# Tuning a minibinder against a Spirochaetota UVR domain-containing protein

The binder covers a mostly helical surface near the N-terminus of its target, a UVR domain-containing protein from a Spirochaetota bacterium. Aromatic, methionine and branched side chains line this surface, with polar and charged groups among them. The 63-residue binder lays two helices against it. All structures and binding effects here come from computation rather than measurement.

Target sequence: MLQYRPYIRRMNAISKAMVLLGKEDTSRAMKELEKGMADIEALPPVSTAIFEFEKIRSIQHISQVISQMKSAESGSQVMKGFKERLSEELSRAIESEDYERAAGIRDRLRKLS

Starting binder: MEEIIKELEENLEIAKEALNMVVEKIKETGKESEKIKFLKKLIKENIEEIENRIEIFKELEKQ

The predicted pose of the binder on its target:
Amino acid sequence: MLQYRPYIRRMNAISKAMVLLGKEDTSRAMKELEKGMADIEALPPVSTAIFEFEKIRSIQHISQVISQMKSAESGSQVMKGFKERLSEELSRAIESEDYERAAGIRDRLRKLS
Amino acid sequence: MEEIIKELEENLEIAKEALNMVVEKIKETGKESEKIKFLKKLIKENIEEIENRIEIFKELEKQ
Repeated sequence: MLQYRPYIRRMNAISKAMVLLGKEDTSRAMKELEKGMADIEALPPVSTAIFEFEKIRSIQHISQVISQMKSAESGSQVMKGFKERLSEELSRAIESEDYERAAGIRDRLRKLS
Repeated sequence: MEEIIKELEENLEIAKEALNMVVEKIKETGKESEKIKFLKKLIKENIEEIENRIEIFKELEKQ
């Protein structure tokens, strides 16, 4: 029983996170997964190979789900971050009176729209 | 062993609720975005994992 506690905690965390993702609450879903990993990490050790295997496997699986969620969200955020950095560079080019560079950056921003 | 199975069955019901929510959203919007495809795949994998583990524990219970 105790040796499978990491697995039980993993499935509970993932299942709750999925409901939250269905509600479009990615922030709370992420918190549930992170809490699940922390709870598993803090479990009192059980002196069986099964406990250690389930602990390692459960942390790995939750980490993978977190990474997959971040990748799906990051695709949109990476583009926003890139556009922000281009806009900052455009401002610097104008401030430096480098209007040829400014025009190039402006054209790049239009293509990303 | 019965306690473990009961906890897994509760987790399975939660995962099935999540799947139903996604399916209803697809029906409502008529679209399956990349985020929705990812979420649906993830939920189905979780359901299958829990179902498989329940079967294993039930088999061990017979021994």

Each step applies substitutions to the working design, the best binder so far, and is judged against it.

## Step 1: E49Q and F57E

The model says E49Q with F57E greatly weakens the interface. In the working design, binder E49 hydrogen-bonds to target Y7 and lies against target M11, while binder F57 rests on target Y4. The variant cannot be placed reliably. Losing a charge at 49, trading an aromatic ring for a charge at 57, or both could be responsible. Neither is kept.

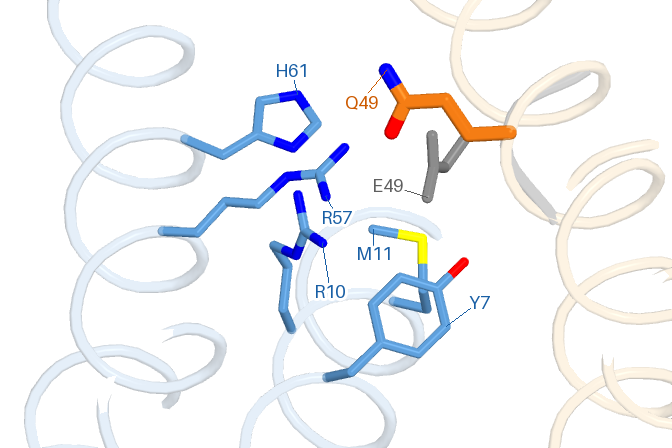
E49Q near target Y7, R10 and M11, with the variant laid onto the earlier pose (old side chain gray, new orange, target residues blue). Dashes in these pictures mark polar contacts in a single prediction; the text follows the consensus of the predictions, so the two can differ.

## Step 2: E3L and F57E

By the model's reckoning, the E3L/F57E variant is a far weaker binder, again without a dependable pose. Binder E3 only grazes target M1. Suspicion falls on F57E, common to both steps, since glutamate is a poor stand-in for a ring against target Y4, but it is never tested alone. Both are dropped.

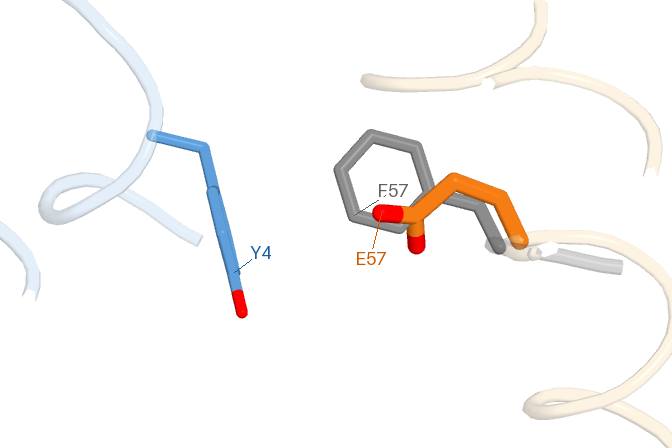
F57E beside target Y4.

## Step 3: A15L and K25L

After A15L and K25L, the binder is expected to bind about as before. Binder L15 reaches target S15 and M18, where alanine only brushed S15. Binder K25 had a salt bridge to target E24 and a hydrogen bond to the target G22 backbone, and leucine gives up both. Binder N46 also loses its hold on target S15 and M18. Gains and losses may cancel, and the working design stands.

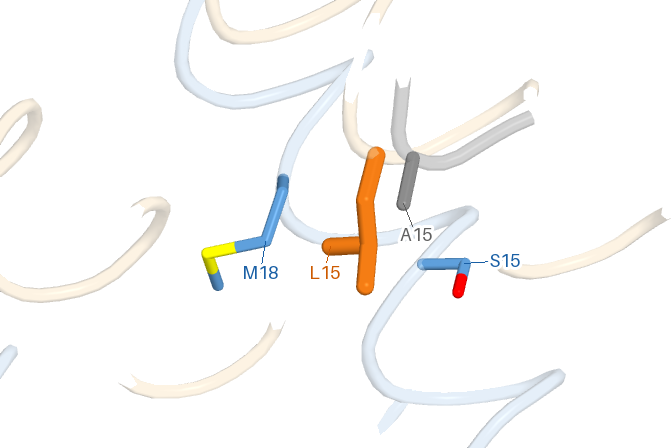
A15L with target S15 and M18.

## Step 4: K25S

As a variant of the working design, K25S is predicted to be a much weaker binder. Serine makes no lasting target contact, apparently too short to reach target G22 or E24. Step 3 tolerated losing the same bonds, perhaps because leucine retains some bulk or because A15L compensated. K25 stays.

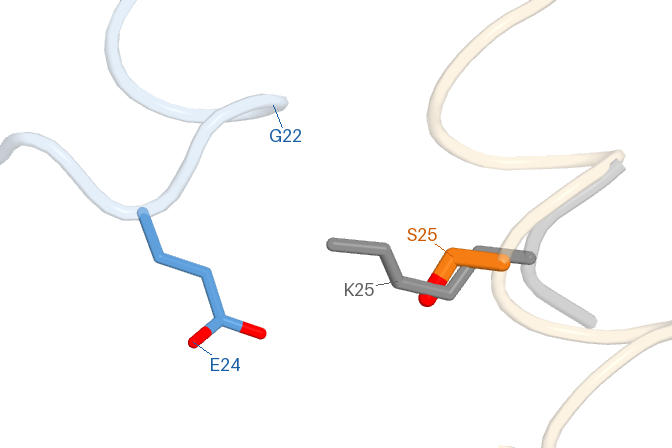
K25S with target G22 and E24.

## Step 5: N11S

The model says N11S strengthens the interface. Serine gives up asparagine's hydrogen bond to target N12 but keeps the contact with target M11 and the backbone hydrogen bond to target S15. Binder I4 now meets target I8, and binder L8 meets target M11, suggesting that the smaller side chain lets the first helix settle more snugly. N11S joins the working design.

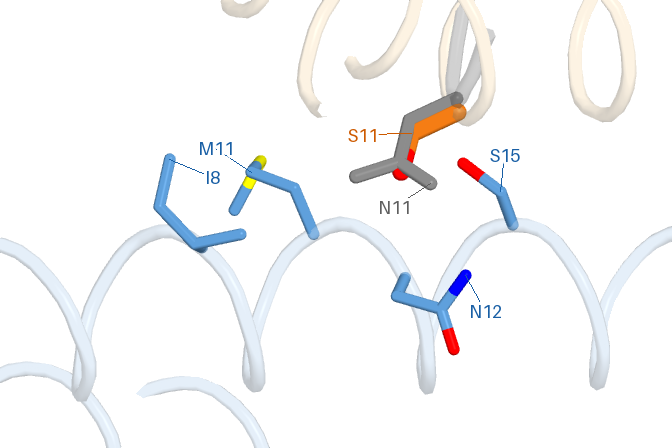
N11S among target I8, M11, N12 and S15.

## Step 6: I4N and E49G

By the model's reckoning, the I4N/E49G variant is a weaker binder. Binder I4 sits among target M1, Y4 and I8. Asparagine keeps I8 and hydrogen-bonds to the M1 backbone, but loses Y4. Glycine at 49 gives up the hydrogen bond to target Y7 and the contact with target M11. Either loss of nonpolar contact could matter, and neither substitution is retained.

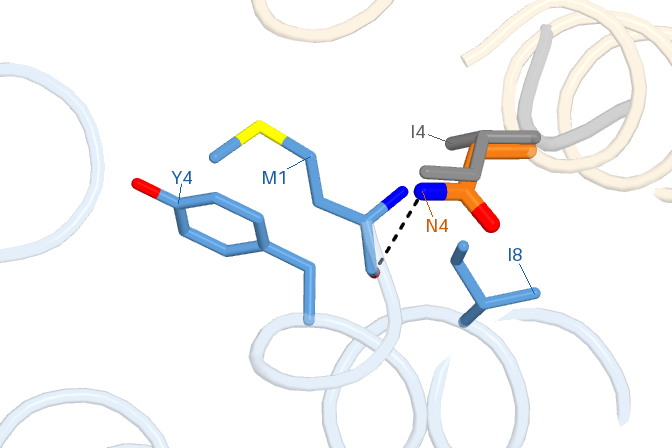
I4N with target M1, Y4 and I8, the old binder laid onto the new pose.

## Step 7: A18G

After A18G, the binder is predicted to bind more loosely. The methyl group of binder A18 fits against target M18 and V19, whereas glycine only skims V19. Binder S11, M21 and N46 lose contacts too. Glycine probably leaves a gap and makes the helix less stable, so A18 remains.

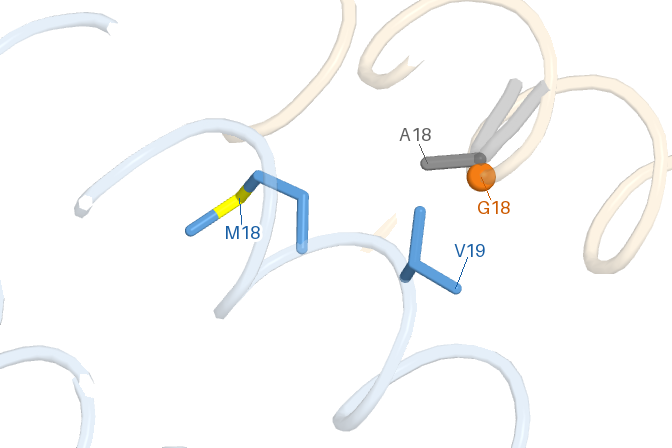
A18G facing target M18 and V19.

## Step 8: N46L

As a variant of the working design, N46L is predicted to be a stronger binder. Asparagine hydrogen-bonded to target S15 and touched target M18, while leucine nestles against target I14 and S15. Burying a nonpolar side chain here seems worth more than the hydrogen bond. Binder R53 also no longer sits near the like-charged target R10. N46L is carried forward.

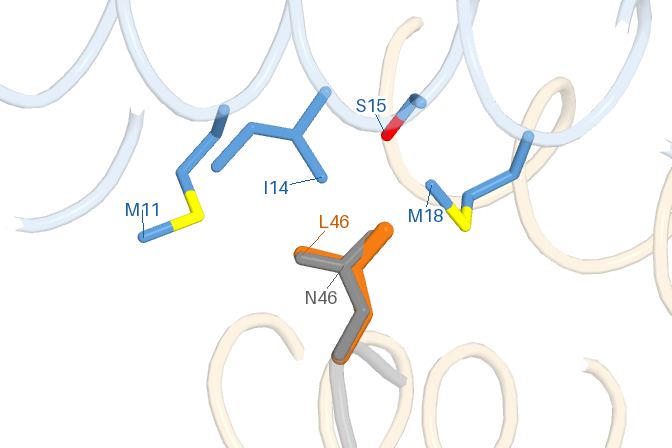
N46L among target M11, I14, S15 and M18.

## Step 9: I4L

The model says I4L leaves the interface about as strong. In the current working design, binder I4 touches target M1 and I8, and leucine adds target Y4 to no clear benefit. The site seems to accept either hydrophobic shape. I4 stays.

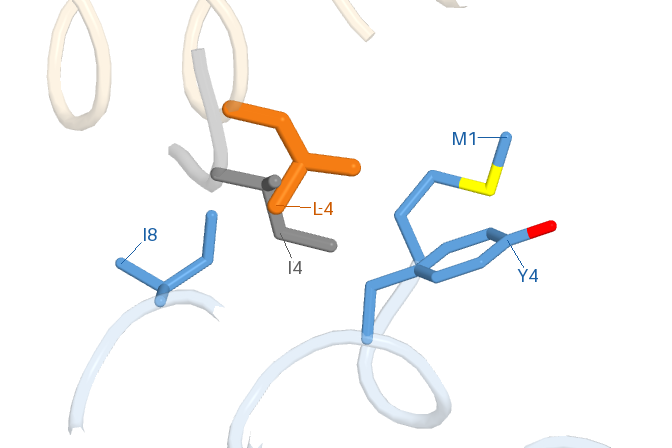
I4L with target M1, Y4 and I8.

## Step 10: E17D

By the model's reckoning, the E17D variant is about as good a binder. Binder E17 makes only a glancing contact with target V19, and the shorter aspartate makes no persistent one, so there is probably little to lose. E17D is not adopted.

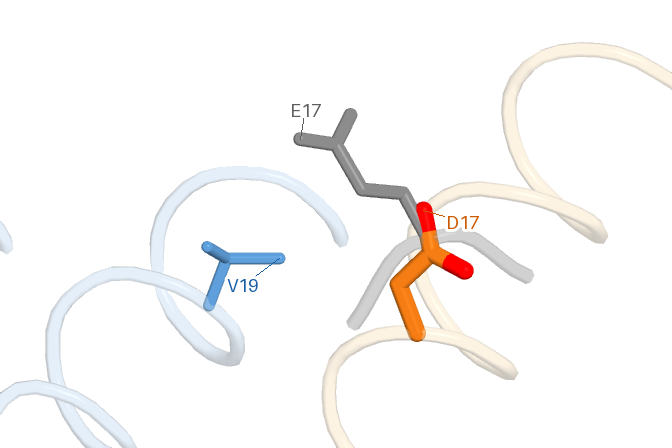
E17D near target V19.

## Step 11: L8V

After L8V, the binder is expected to bind much as before. Binder L8 spans target Y7, I8 and M11, but valine reaches only Y7. Binder S11 loses its backbone hydrogen bond, while binder F57 gains target Y7. The contacts do not readily explain why these losses cost so little. L8 is kept.

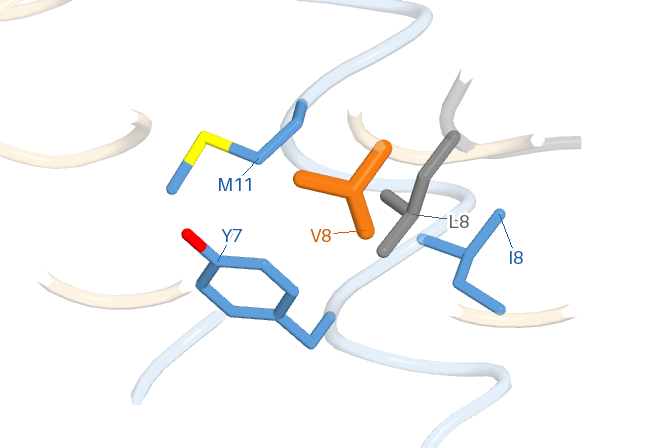
L8V with target Y7, I8 and M11.

## Step 12: E49W

As a variant of the working design, E49W is expected to be a far weaker binder, and its placement is uncertain. Binder E49 hydrogen-bonds to target Y7 and touches target M11. Tryptophan cannot accept that bond and may be too bulky for the space. Together with steps 1 and 6, this suggests that glutamate suits the site, and it stays.

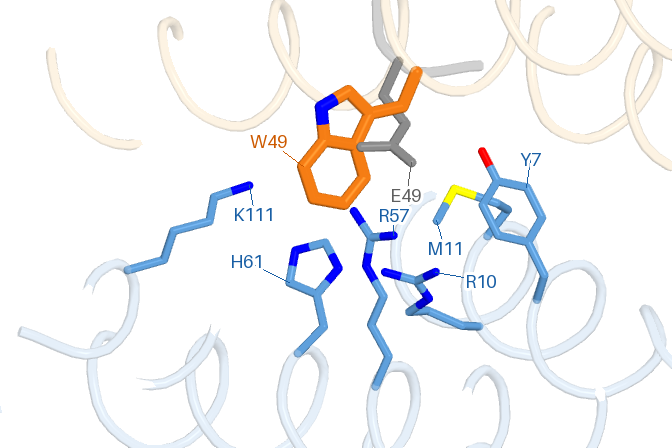
E49W with nearby target residues, including Y7, R10 and M11.

## Step 13: R53G

The model says R53G leaves the strength of the interface essentially intact. Glycine forfeits arginine's salt bridge to target E54 and most of its contact with target Y7. Neighbors may make up the difference: binder L46 gains target M11, binder F57 gains target Y7, and binder E49 trades its hydrogen bond to Y7 for a salt bridge with target R10. The working design is unchanged.

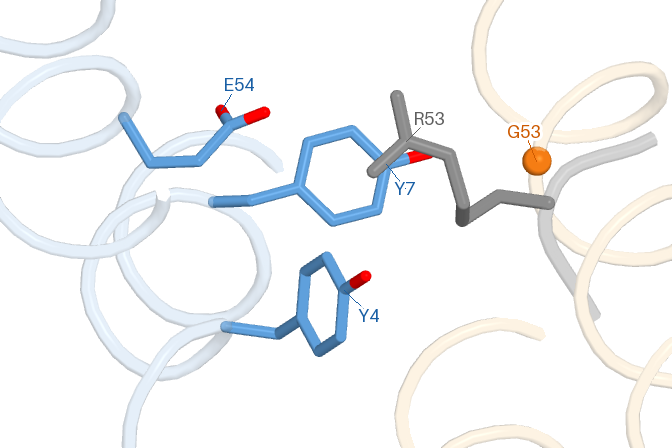
R53G with target Y4, Y7 and E54.

## Step 14: L8M and K25Y

By the model's reckoning, the L8M/K25Y variant is a much weaker binder, with no trustworthy pose. Methionine keeps position 8 nonpolar opposite target Y7, I8 and M11, while tyrosine removes the charge that pairs with target E24. Step 4 makes K25Y a plausible cause, though the effects cannot be separated. Both are discarded.

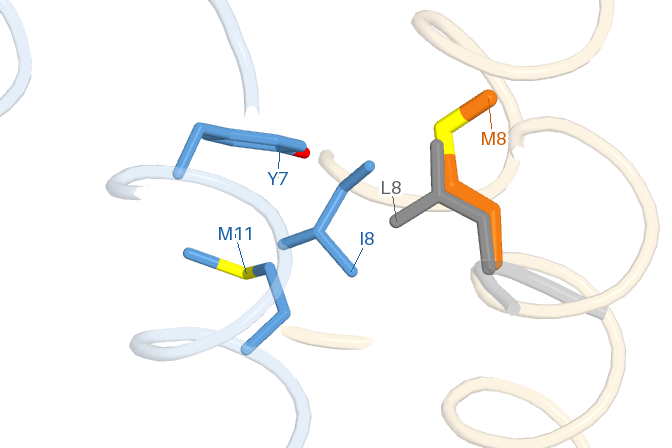
L8M with target Y7, I8 and M11.

## Step 15: E7D and L8R

After E7D and L8R, the binder is predicted to bind far more loosely, and no convincing complex emerges. Aspartate shortens binder E7, which lies against target I8. Arginine brings a charge to the largely nonpolar patch of target Y7, I8 and M11, a plausible mismatch, though E7D may contribute. Neither is kept.

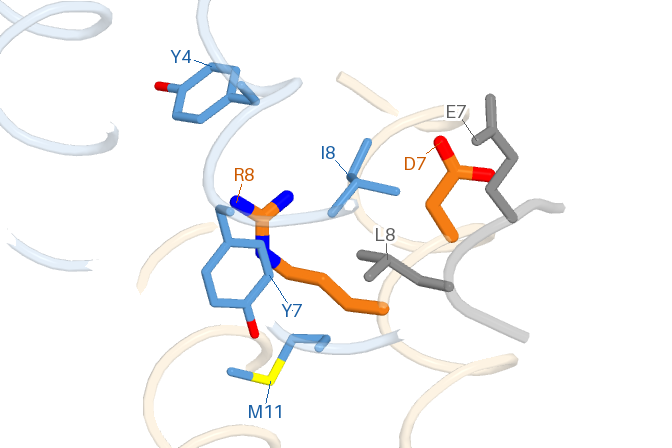
L8R and E7D with target Y4, Y7, I8 and M11.

## Step 16: M21I and F38W

As a variant of the working design, M21I/F38W is predicted to be a stronger binder. Binder I21 keeps methionine's contacts with target G22 and K23 but loses target V19. Where binder F38 touched only target Q68, tryptophan also covers target L21 and M69. Binder K25 loses its hydrogen bond to G22. The larger ring is an appealing explanation, but neither substitution is tested alone. Both are kept.

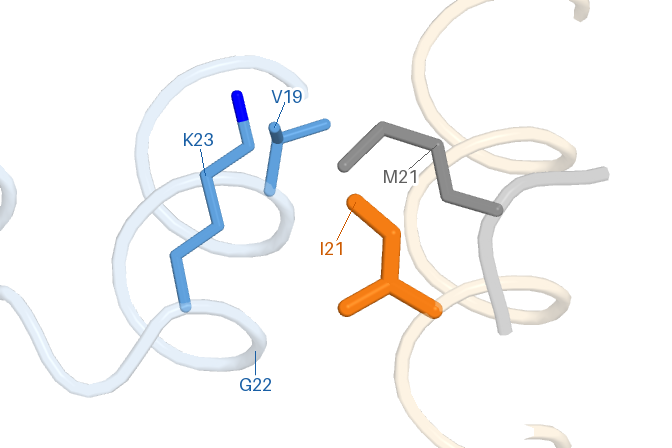
M21I with target V19, G22 and K23.

## The final design

The best design carries N11S, M21I, F38W and N46L. It is predicted to bind far better than the starting binder, and its interface is modelled with confidence.

Final binder: MEEIIKELEESLEIAKEALNIVVEKIKETGKESEKIKWLKKLIKELIEEIENRIEIFKELEKQ

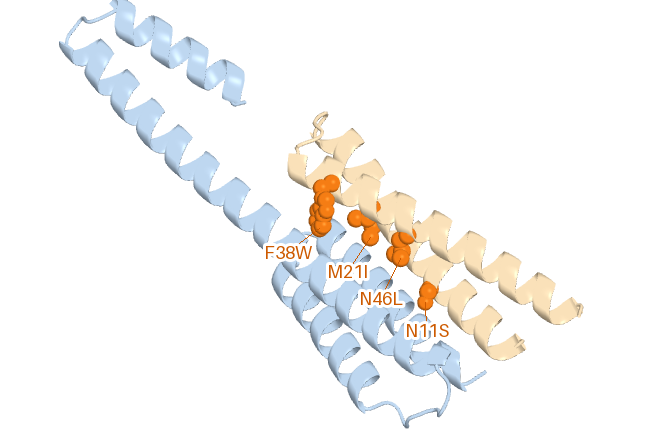
The final complex, with the target pale blue, the binder pale orange and the side chains that differ from the start as orange spheres.

## What the predictions favor

The predictions favor nonpolar cover along the target helix from Y4 to L21. On the binder's first helix, that means aliphatic side chains at 4 and 8, a small serine at 11, and alanine over glycine at 18. On the second, they favor leucine at 46 against target I14 and S15, next to binder L42, I43 and I50, which cover target M18 and M11 but were never varied. Tryptophan at 38, paired with isoleucine at 21, extends the cover to target M69.

Among charged binder residues, the predictions favor keeping K25 opposite target E24 and E49 beside target Y7, while E17 and R53 look more forgiving. They argue against serine at 25, glycine at 18 and tryptophan at 49. On the less certain evidence of paired substitutions, they also discourage arginine at 8 and glutamate in place of the F57 ring against target Y4.